Q: The target is the sulfur carrier protein ThiS from Bacillales: MELIINGEKIRIPADESTVTGLLQHFNLHQKVVIVELNDEILAKESLSETLLSNGDKVEIVHFVGGG

The starting binder is an antibody Fv: VH: EVQLVESGGGLVRPGRSLRLSCTVSGFELEKYGISWVRQAPGKGLEWISFIRSKFFGGTKEYAASVKGRFTISRDDSKNIAYLQMNSLKTEDTAVYYCTRMVFSHRGGSYYYYMNVWGQGTTVTVSS VL: DIQMTQSPSSLSASVGDRVTITCRTSQDIGTWLAWYQQKPGKAPKLLIFDASRLFTGVPSRFSGSGSGTVFTLTISSLQPEDFAAYYCQQNLGGTFTFGQGTRLEIK

Predicted complex (target, then binder):
């Protein structure tokens, strides 16, 4: 599957079907992030159920938190 | 890997009850909605029930054909969903699948699809 | 309830053929339609969601189109593994109604 992630075309394994799967692929699953899918900010709790498809535009903002 | 395994099927007489279980592994049940879909011998697919994740209120939906007789439930701490089937009829004879729900999110609305299916458990209702 | 009617109910085709299956709905459902594939003795698999979006891992020979009340699933070059039953499914209107299915068989 090919996505536009933070402005760049990136090929992702075909078994990553959800936003949570995408975050796990980048080792961001346990980080505090904001995800925007096709210009719509997603609720954190919806990430596991949110489908991705070829050509989707994903913006991931990773906050470096104290701690 | 992601799996759903149905159990509890069998042969029962009309009017009796049966409880199906859907045991999940490879993911946290609490993060997903679950549906039950059945398929009578030689027939097509029939959706029968859906339970949302707790983030979406844990709300339940039923097909008219089973409403009032079947109850869907979930125990997220055990990673098991259930289908309680009361007052069984011969027309309830089918393979019963549990499915993990995902959605397309557009314009603030959630449209659900069934992305992972179990292998099914057979319920036969016969006198 | 939203009624879903597939045509044809069964179809015979050869490897390499282009196949089109139609799903008609009793009311406008926008693009909120999915297609599933079910091989004999197996659970169904999701192919297409939102009428035209290909689910991850599904071969590109599968495509979906349509909106409103008429939808199509197309297989551009039929492969041996594509002989199966195909179901459309709507998720609008509070229920998840399936079409009656289309059986695709080898000629």
């Amino acid at each position: 599957m090919e996505l536009i992630i933070n402005g760049e075309k990136i090929r992702i394994p075909a078994d990553e079907s959800t936003v949570t799967g995408l975050l796990q692929h980048f080792n961001l699953h346990q980080k505090v992030v904001i995800v925007e899918l096709n210009d719509e900010i997603l609720a954190k709790e919806s990430l596991s159920e949110t489908l991705l498809s070829n050509g989707d535009k994903v913006e991931i903002v990773h906050f470096v938190g104290g701690g | 890997e992601v799996q759903l395994v149905e159990s509890g099927g069998g042969l029962v007489r009309p009017g009796r009850s049966l409880r199906l279980s859907c045991t999940v592994s490879g993911f946290e049940l609490e993060k997903y909605g679950i549906s039950w879909v059945r398929q009578a011998p030689g027939k097509g697919l029939e959706w029968i029930s859906f339970i949302r994740s707790k983030f979406f209120g844990g709300t339940k939906e039923y097909a008219a054909s089973v409403k009032g007789r079947f109850t869907i439930s979930r125990d997220d701490s055990k990673n098991i969903a259930y289908l309680q089937m009361n007052s069984l009829k011969t027309e309830d004879t089918a393979v019963y699948y549990c499915t993990r729900m995902v959605f397309s999110h557009r314009g603030g609305s959630y449209y659900y699809y069934m992305n992972v299916w179990g292998q099914g458990t057979t319920v036969t209702v016969s006198s | 309830d939203i009624q879903m009617t597939q045509s044809p109910s069964s179809l015979s085709a050869s490897v390499g053929d282009r196949v089109t299956i139609t799903c008609r709905t009793s009311q406008d459902i926008g693009t909120w339609l999915a297609w599933y594939q079910q091989k004999p003795g197996k659970a169904p698999k999701l192919l297409i969601f939102d009428a035209s979006r290909l689910f991850t891992g599904v071969p590109s020979r599968f495509s979906g189109s349509g909106s409103g009340t008429v939808f199509t699933l197309t297989i551009s070059s039929l492969q041996p593994e594509d002989f199966a039953a195909y179901y459309c499914q709507q998720n609008l209107g509070g229920t998840f109604t399936f079409g009656q299915g289309t059986r695709l068989e080898i000629k």

Where do they meet?

A: All structures and binding effects here are computed predictions, not measurements. With each chain numbered sequentially, heavy-chain CDR-H1 meets target S48 and E49 in a helix, while CDR-H3 pairs with the backbone of target E49 and L51 and reaches E40 and L42. The light chain covers target A14, S17, L51 and S53.

Q: What does heavy-chain F55G do in the first trial?

A: It is predicted to strengthen binding and becomes the baseline. The CDR-H2 ring rests against target E45, which glycine only grazes. Heavy-chain K31 also loses its packing with target S48, and heavy-chain G108 its hydrogen bond to target E40. These losses leave the gain unexplained.

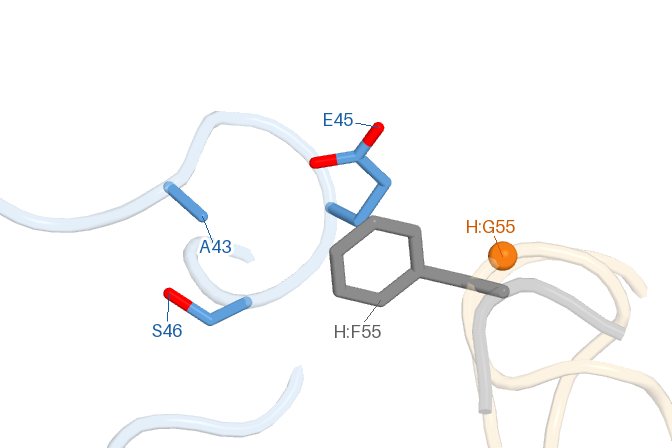
Heavy-chain F55G near target A43, E45 and S46, with the old side chain gray, the new orange and target residues blue. Each close-up shows one of several predicted models, with close polar atoms joined by dashes; the discussion ignores those that don't recur across predictions.

Q: And heavy-chain F103H?

A: Predicted affinity is much lower, so the baseline stays. This CDR-H3 phenylalanine lies against target S46, E49 and T50 while its backbone bonds to E49 and L51. The smaller, more polar histidine may fill that space less well, but the variant has no reliable pose to inspect.

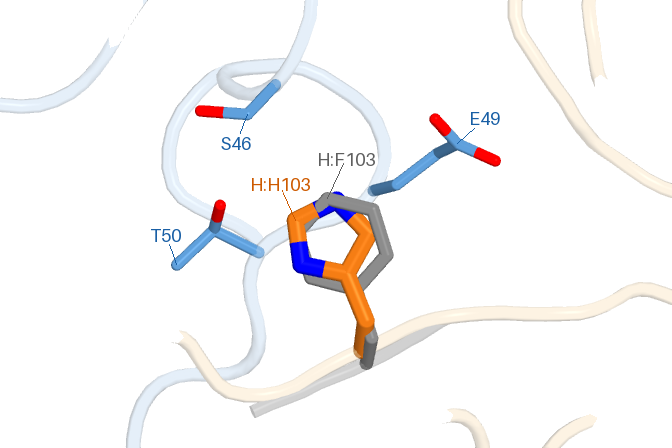
Heavy-chain F103H beside target S46, E49 and T50.

Q: What about light-chain R53K?

A: The modelled interaction gets stronger, and the mutation is kept. Arginine in CDR-L2 forms a hydrogen bond with target S53 and a salt bridge with target D56. Lysine retains the positive charge but only packs against S53, so the contacts do not explain the improvement.

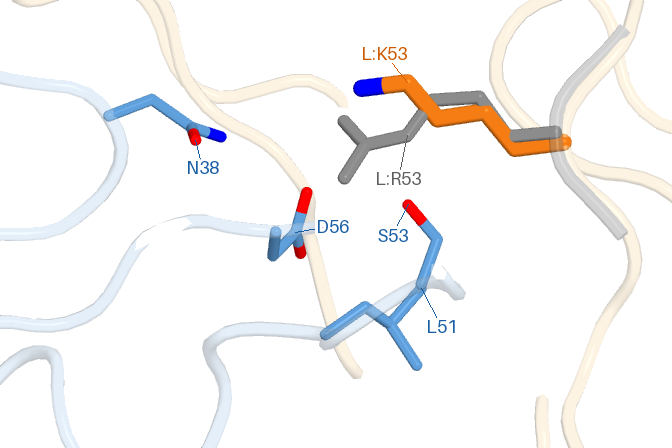
Light-chain R53K with target N38, L51, S53 and D56.

Q: How does heavy-chain Y32V fare with heavy-chain F103H?

A: The pair is predicted to impair binding and is dropped. Valine keeps tyrosine's packing against target S48 and E49 but loses its hydrogen bond to the S48 backbone. Heavy-chain K31 also loses its bond to that serine. Histidine preserves phenylalanine's contacts and adds a hydrogen bond to target E49, apparently without compensating.

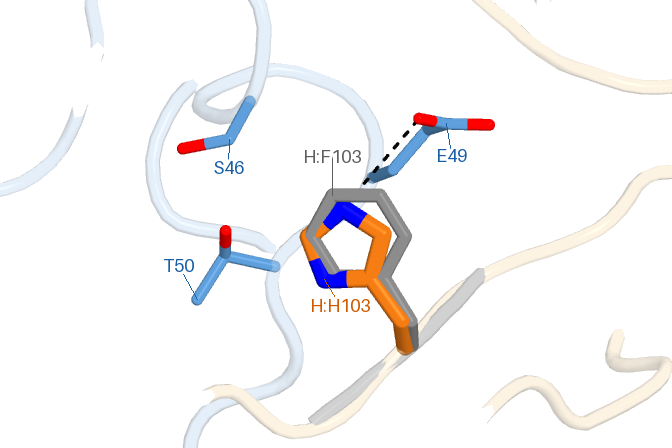
Heavy-chain F103H against target S46, E49 and T50.

Q: And heavy-chain F56H with F103H?

A: The modelled interaction gets far weaker, and neither is kept. In the baseline, heavy-chain F56 covers target E45 and S46, next to the patch under heavy-chain F103. Making both rings more polar may undermine packing along the helix, though the variant cannot be placed with confidence.

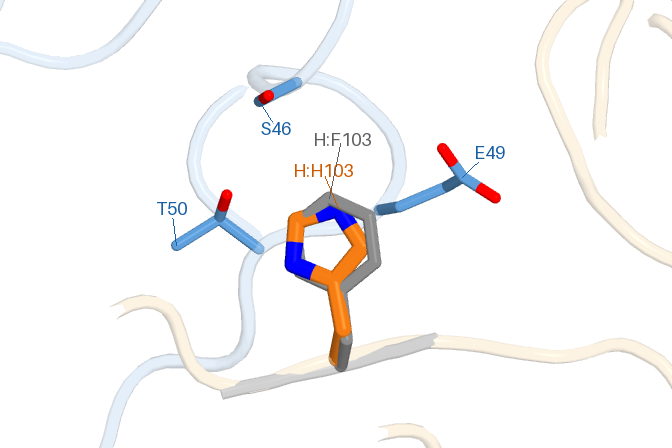
Heavy-chain F103H near target S46, E49 and T50.

Q: What does heavy-chain F103H do alone on the current baseline?

A: It is predicted to be deleterious, so phenylalanine stays. Histidine holds the same packing partners and backbone bonds, while heavy-chain H105 loses its packing with target E40. Touching the same residues need not mean fitting them equally well.

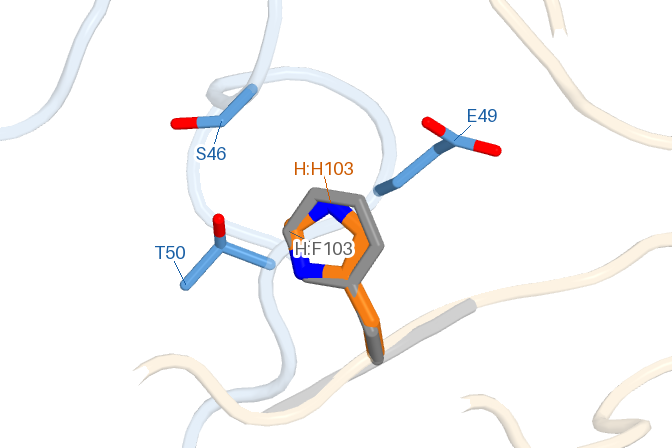
Heavy-chain F103H with target S46, E49 and T50.

Q: What happens with heavy-chain M101L and Y112R?

A: Predicted affinity is lower, and the baseline stands. Both original CDR-H3 residues graze target E49. Leucine still does, but arginine finds no lasting contact despite its complementary charge. Packing also disappears between heavy-chain H105 and target E40, and between light-chain F55 and target S17. Either mutation could be responsible.

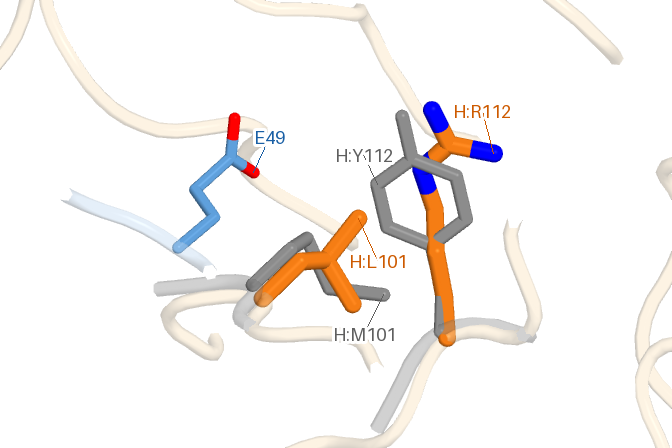
Heavy-chain M101L and Y112R near target E49.

Q: Suppose heavy-chain F56H and F103H come with light-chain L92R?

A: That is predicted to weaken binding greatly, and all three are discarded. Light-chain L92 has no stable target contact, whereas both phenylalanines rest on the target helix. No dependable pose emerges, as with the two histidines alone.

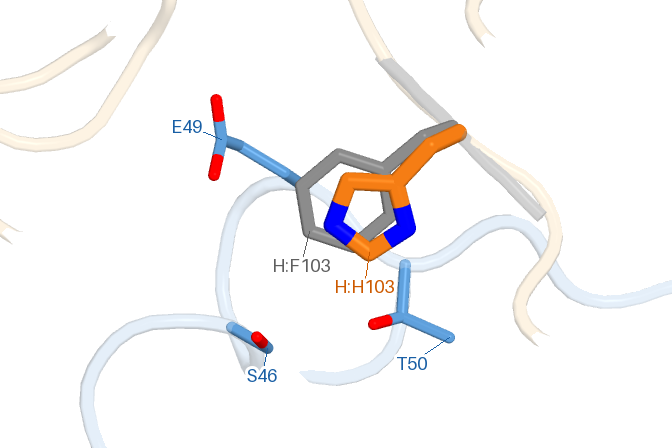
Heavy-chain F103H alongside target S46, E49 and T50.

Q: What about heavy-chain Y112E?

A: Predicted affinity is far lower, so tyrosine remains. It lightly touches target E49, and a glutamate there might repel that carboxylate. This is only an inference, since the variant's pose is uncertain.

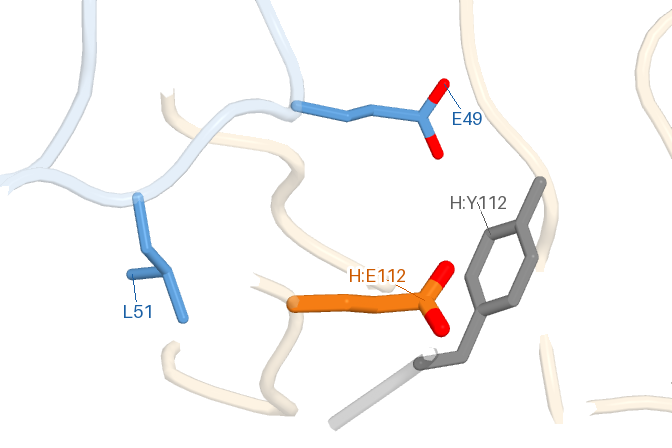
Heavy-chain Y112E, laid onto the earlier design's pose, near target E49 and L51.

Q: How do heavy-chain N115G and light-chain T95L fare?

A: Together they are predicted to be beneficial, and both enter the baseline. Glycine gives up asparagine's faint contact with target S17, and light-chain position 95 has no steady contact before or after. Heavy-chain Y32 loses its hydrogen bond to target S48, and heavy-chain V102 its packing with target E49. Nothing in these contacts accounts for the gain.

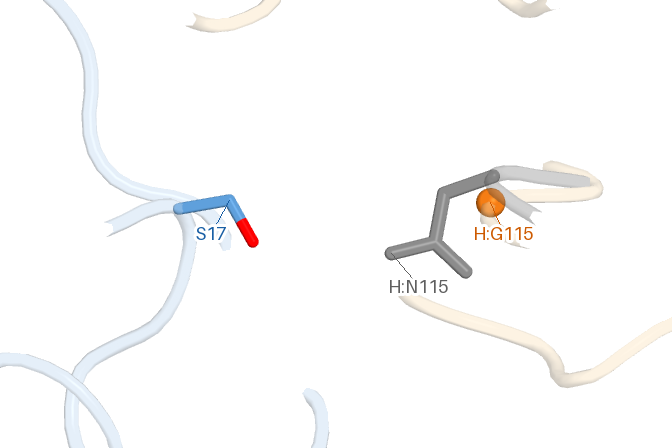
Heavy-chain N115G near target S17.

Q: And a trial of heavy-chain Y32A, G55F and F103A?

A: The modelled interaction gets much weaker, so none carries forward. Alanine 32 loses the packing against target S48 and E49. Alanine 103 keeps its backbone bonds but no longer covers target S46, E49 and T50. The restored phenylalanine meets target E45 as heavy-chain F56 leaves it. Lost packing plausibly outweighs the hydrogen bonds gained elsewhere, to target E40, S46 and S48.

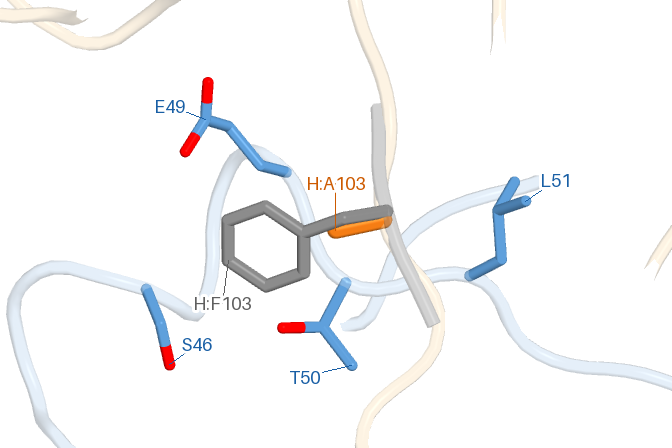
Heavy-chain F103A with target S46, E49, T50 and L51.

Q: What of heavy-chain F103L, G107F and Y113A?

A: They are predicted to impair binding severely and are dropped. Leucine retains the contacts at 103, and phenylalanine 107 keeps the backbone bond to target E40. Alanine loses tyrosine's light touch on target L51, and light-chain F55 stops packing against target S17. These modest changes hardly explain so large an effect.

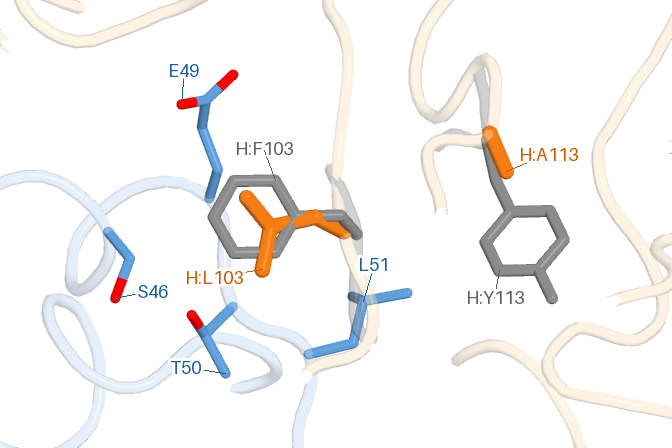
Heavy-chain F103L and Y113A with target S46, E49, T50 and L51.

Q: How about heavy-chain G55R with light-chain F55Y?

A: Predicted affinity falls sharply, leaving the baseline unchanged. The glycine just brushes target E45, while the phenylalanine sits against target S17 and L51. Arginine's bulk or tyrosine's hydroxyl might fit poorly, but there is no trustworthy pose, and the trial cannot separate them.

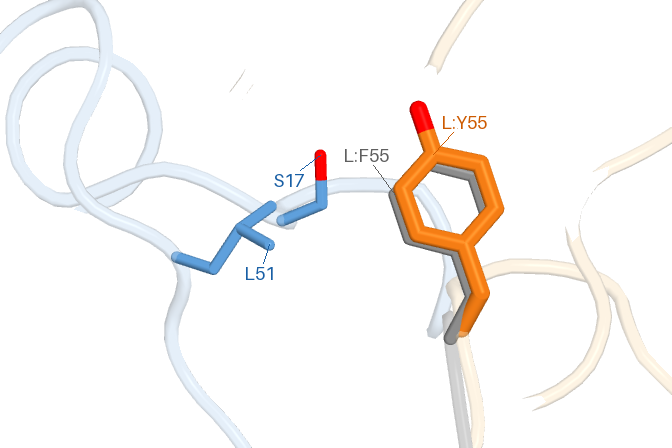
Light-chain F55Y beside target S17 and L51.

Q: What do heavy-chain Y32V and H105V do?

A: They are predicted to improve binding, and both are kept. Valine 32 preserves packing with target S48 and E49, perhaps at little cost now that tyrosine's hydrogen bond is already gone. Valine 105 stays against target L42 but gives up histidine's bond and packing with E40. Heavy-chain R100 and G108 gain hydrogen bonds to target S48 and E40 respectively, while heavy-chain K31 loses its bond to target S48.

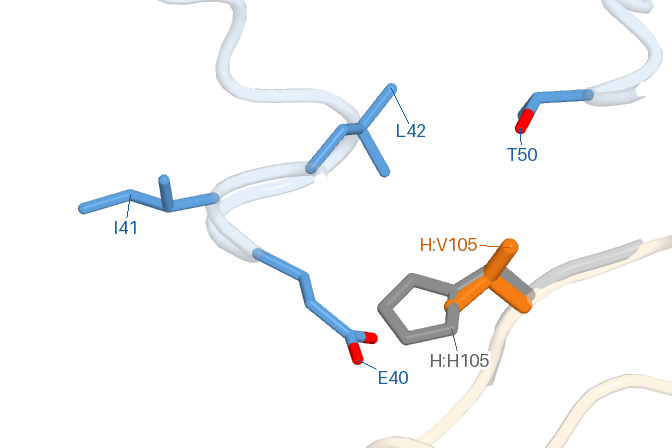
Heavy-chain H105V with target E40, I41, L42 and T50.

Q: And heavy-chain V32N?

A: It is predicted to be strongly deleterious, so valine stays. Asparagine still lies against target E49 but trades packing on S48 for a hydrogen bond. That suggests nonpolar contact is worth more here than a bond whose partners must first shed water.

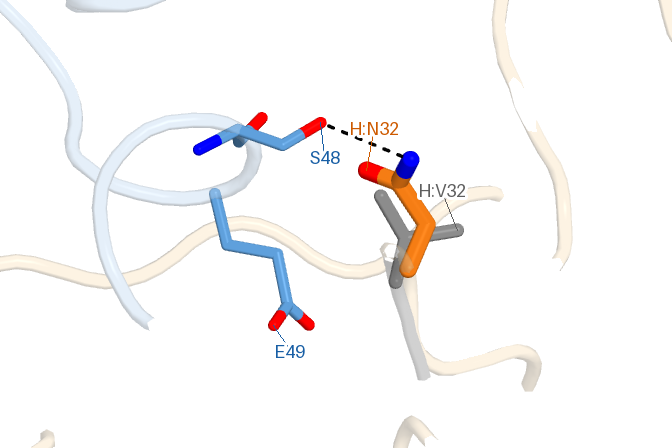
Heavy-chain V32N beside target S48 and E49.

Q: What happens with heavy-chain K31E and F103H plus light-chain N91A?

A: The modelled interaction gets stronger, and all three join the baseline. Where lysine only skims target E45, S48 and E49, glutamate packs against S48 and hydrogen-bonds to it. Histidine keeps phenylalanine's contacts and adds a bond to target T50. Light-chain position 91 has no steady contact either way. Heavy-chain Y112 now bonds to and packs against target E49, light-chain F49 gains packing with target S53, and heavy-chain V105 leaves target L42. No single mutation can take the credit.

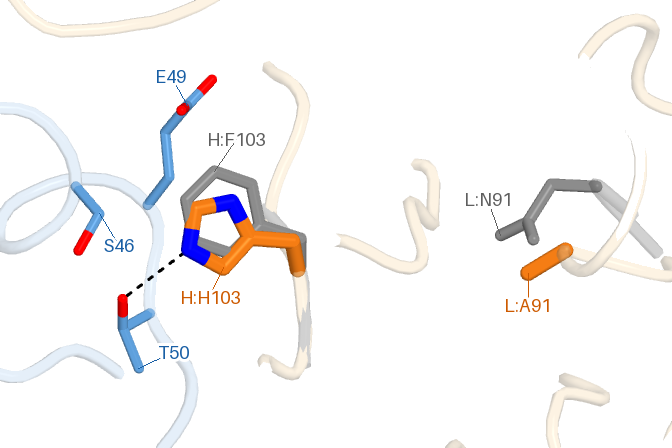
Heavy-chain F103H and light-chain N91A with target S46, E49 and T50.

Q: Which design comes out best overall?

A: This last baseline, whose predicted affinity is far higher than the start's and whose interface is confidently modelled. It carries heavy-chain K31E, Y32V, F55G, F103H, H105V and N115G, and light-chain R53K, N91A and T95L: VH: EVQLVESGGGLVRPGRSLRLSCTVSGFELEEVGISWVRQAPGKGLEWISFIRSKGFGGTKEYAASVKGRFTISRDDSKNIAYLQMNSLKTEDTAVYYCTRMVHSVRGGSYYYYMGVWGQGTTVTVSS VL: DIQMTQSPSSLSASVGDRVTITCRTSQDIGTWLAWYQQKPGKAPKLLIFDASKLFTGVPSRFSGSGSGTVFTLTISSLQPEDFAAYYCQQALGGLFTFGQGTRLEIK

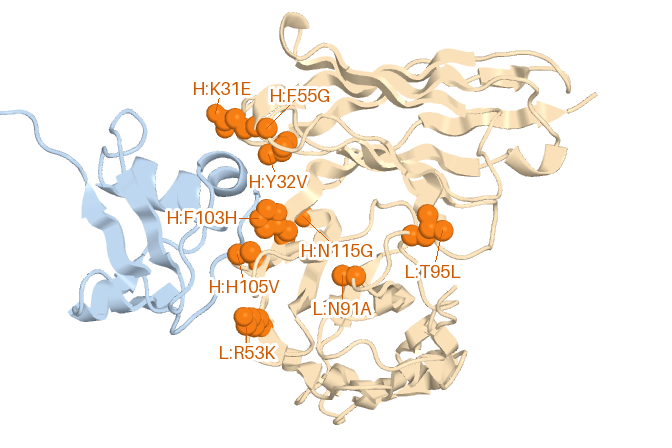
The final complex, with the target pale blue, the binder pale orange and side chains differing from the start as orange spheres.

Q: So what does this target want from a binder?

A: The predictions favor a CDR-H3 whose backbone bonds to target E49 and L51 through heavy-chain 103, and to target E40 through heavy-chain G107 and G108. Position 103 appears to want a ring: phenylalanine beats histidine in single swaps, and histidine features in a gain only alongside heavy-chain K31E and light-chain N91A.

Along the target helix, the favored heavy chain has a hydrogen-bonding glutamate at 31, nonpolar valine at 32, glycine at 55, phenylalanine at 56 and tyrosine at 112. The favored light chain sets aromatic F49 and F55 against target L51, K53 against target S53, and T56 against target A14.

The predictions argue against heavy-chain asparagine at 32 or glutamate at 112 and, less certainly because the mutations come in groups, against histidine at 56, arginine at 112 or alanines at 32 and 103.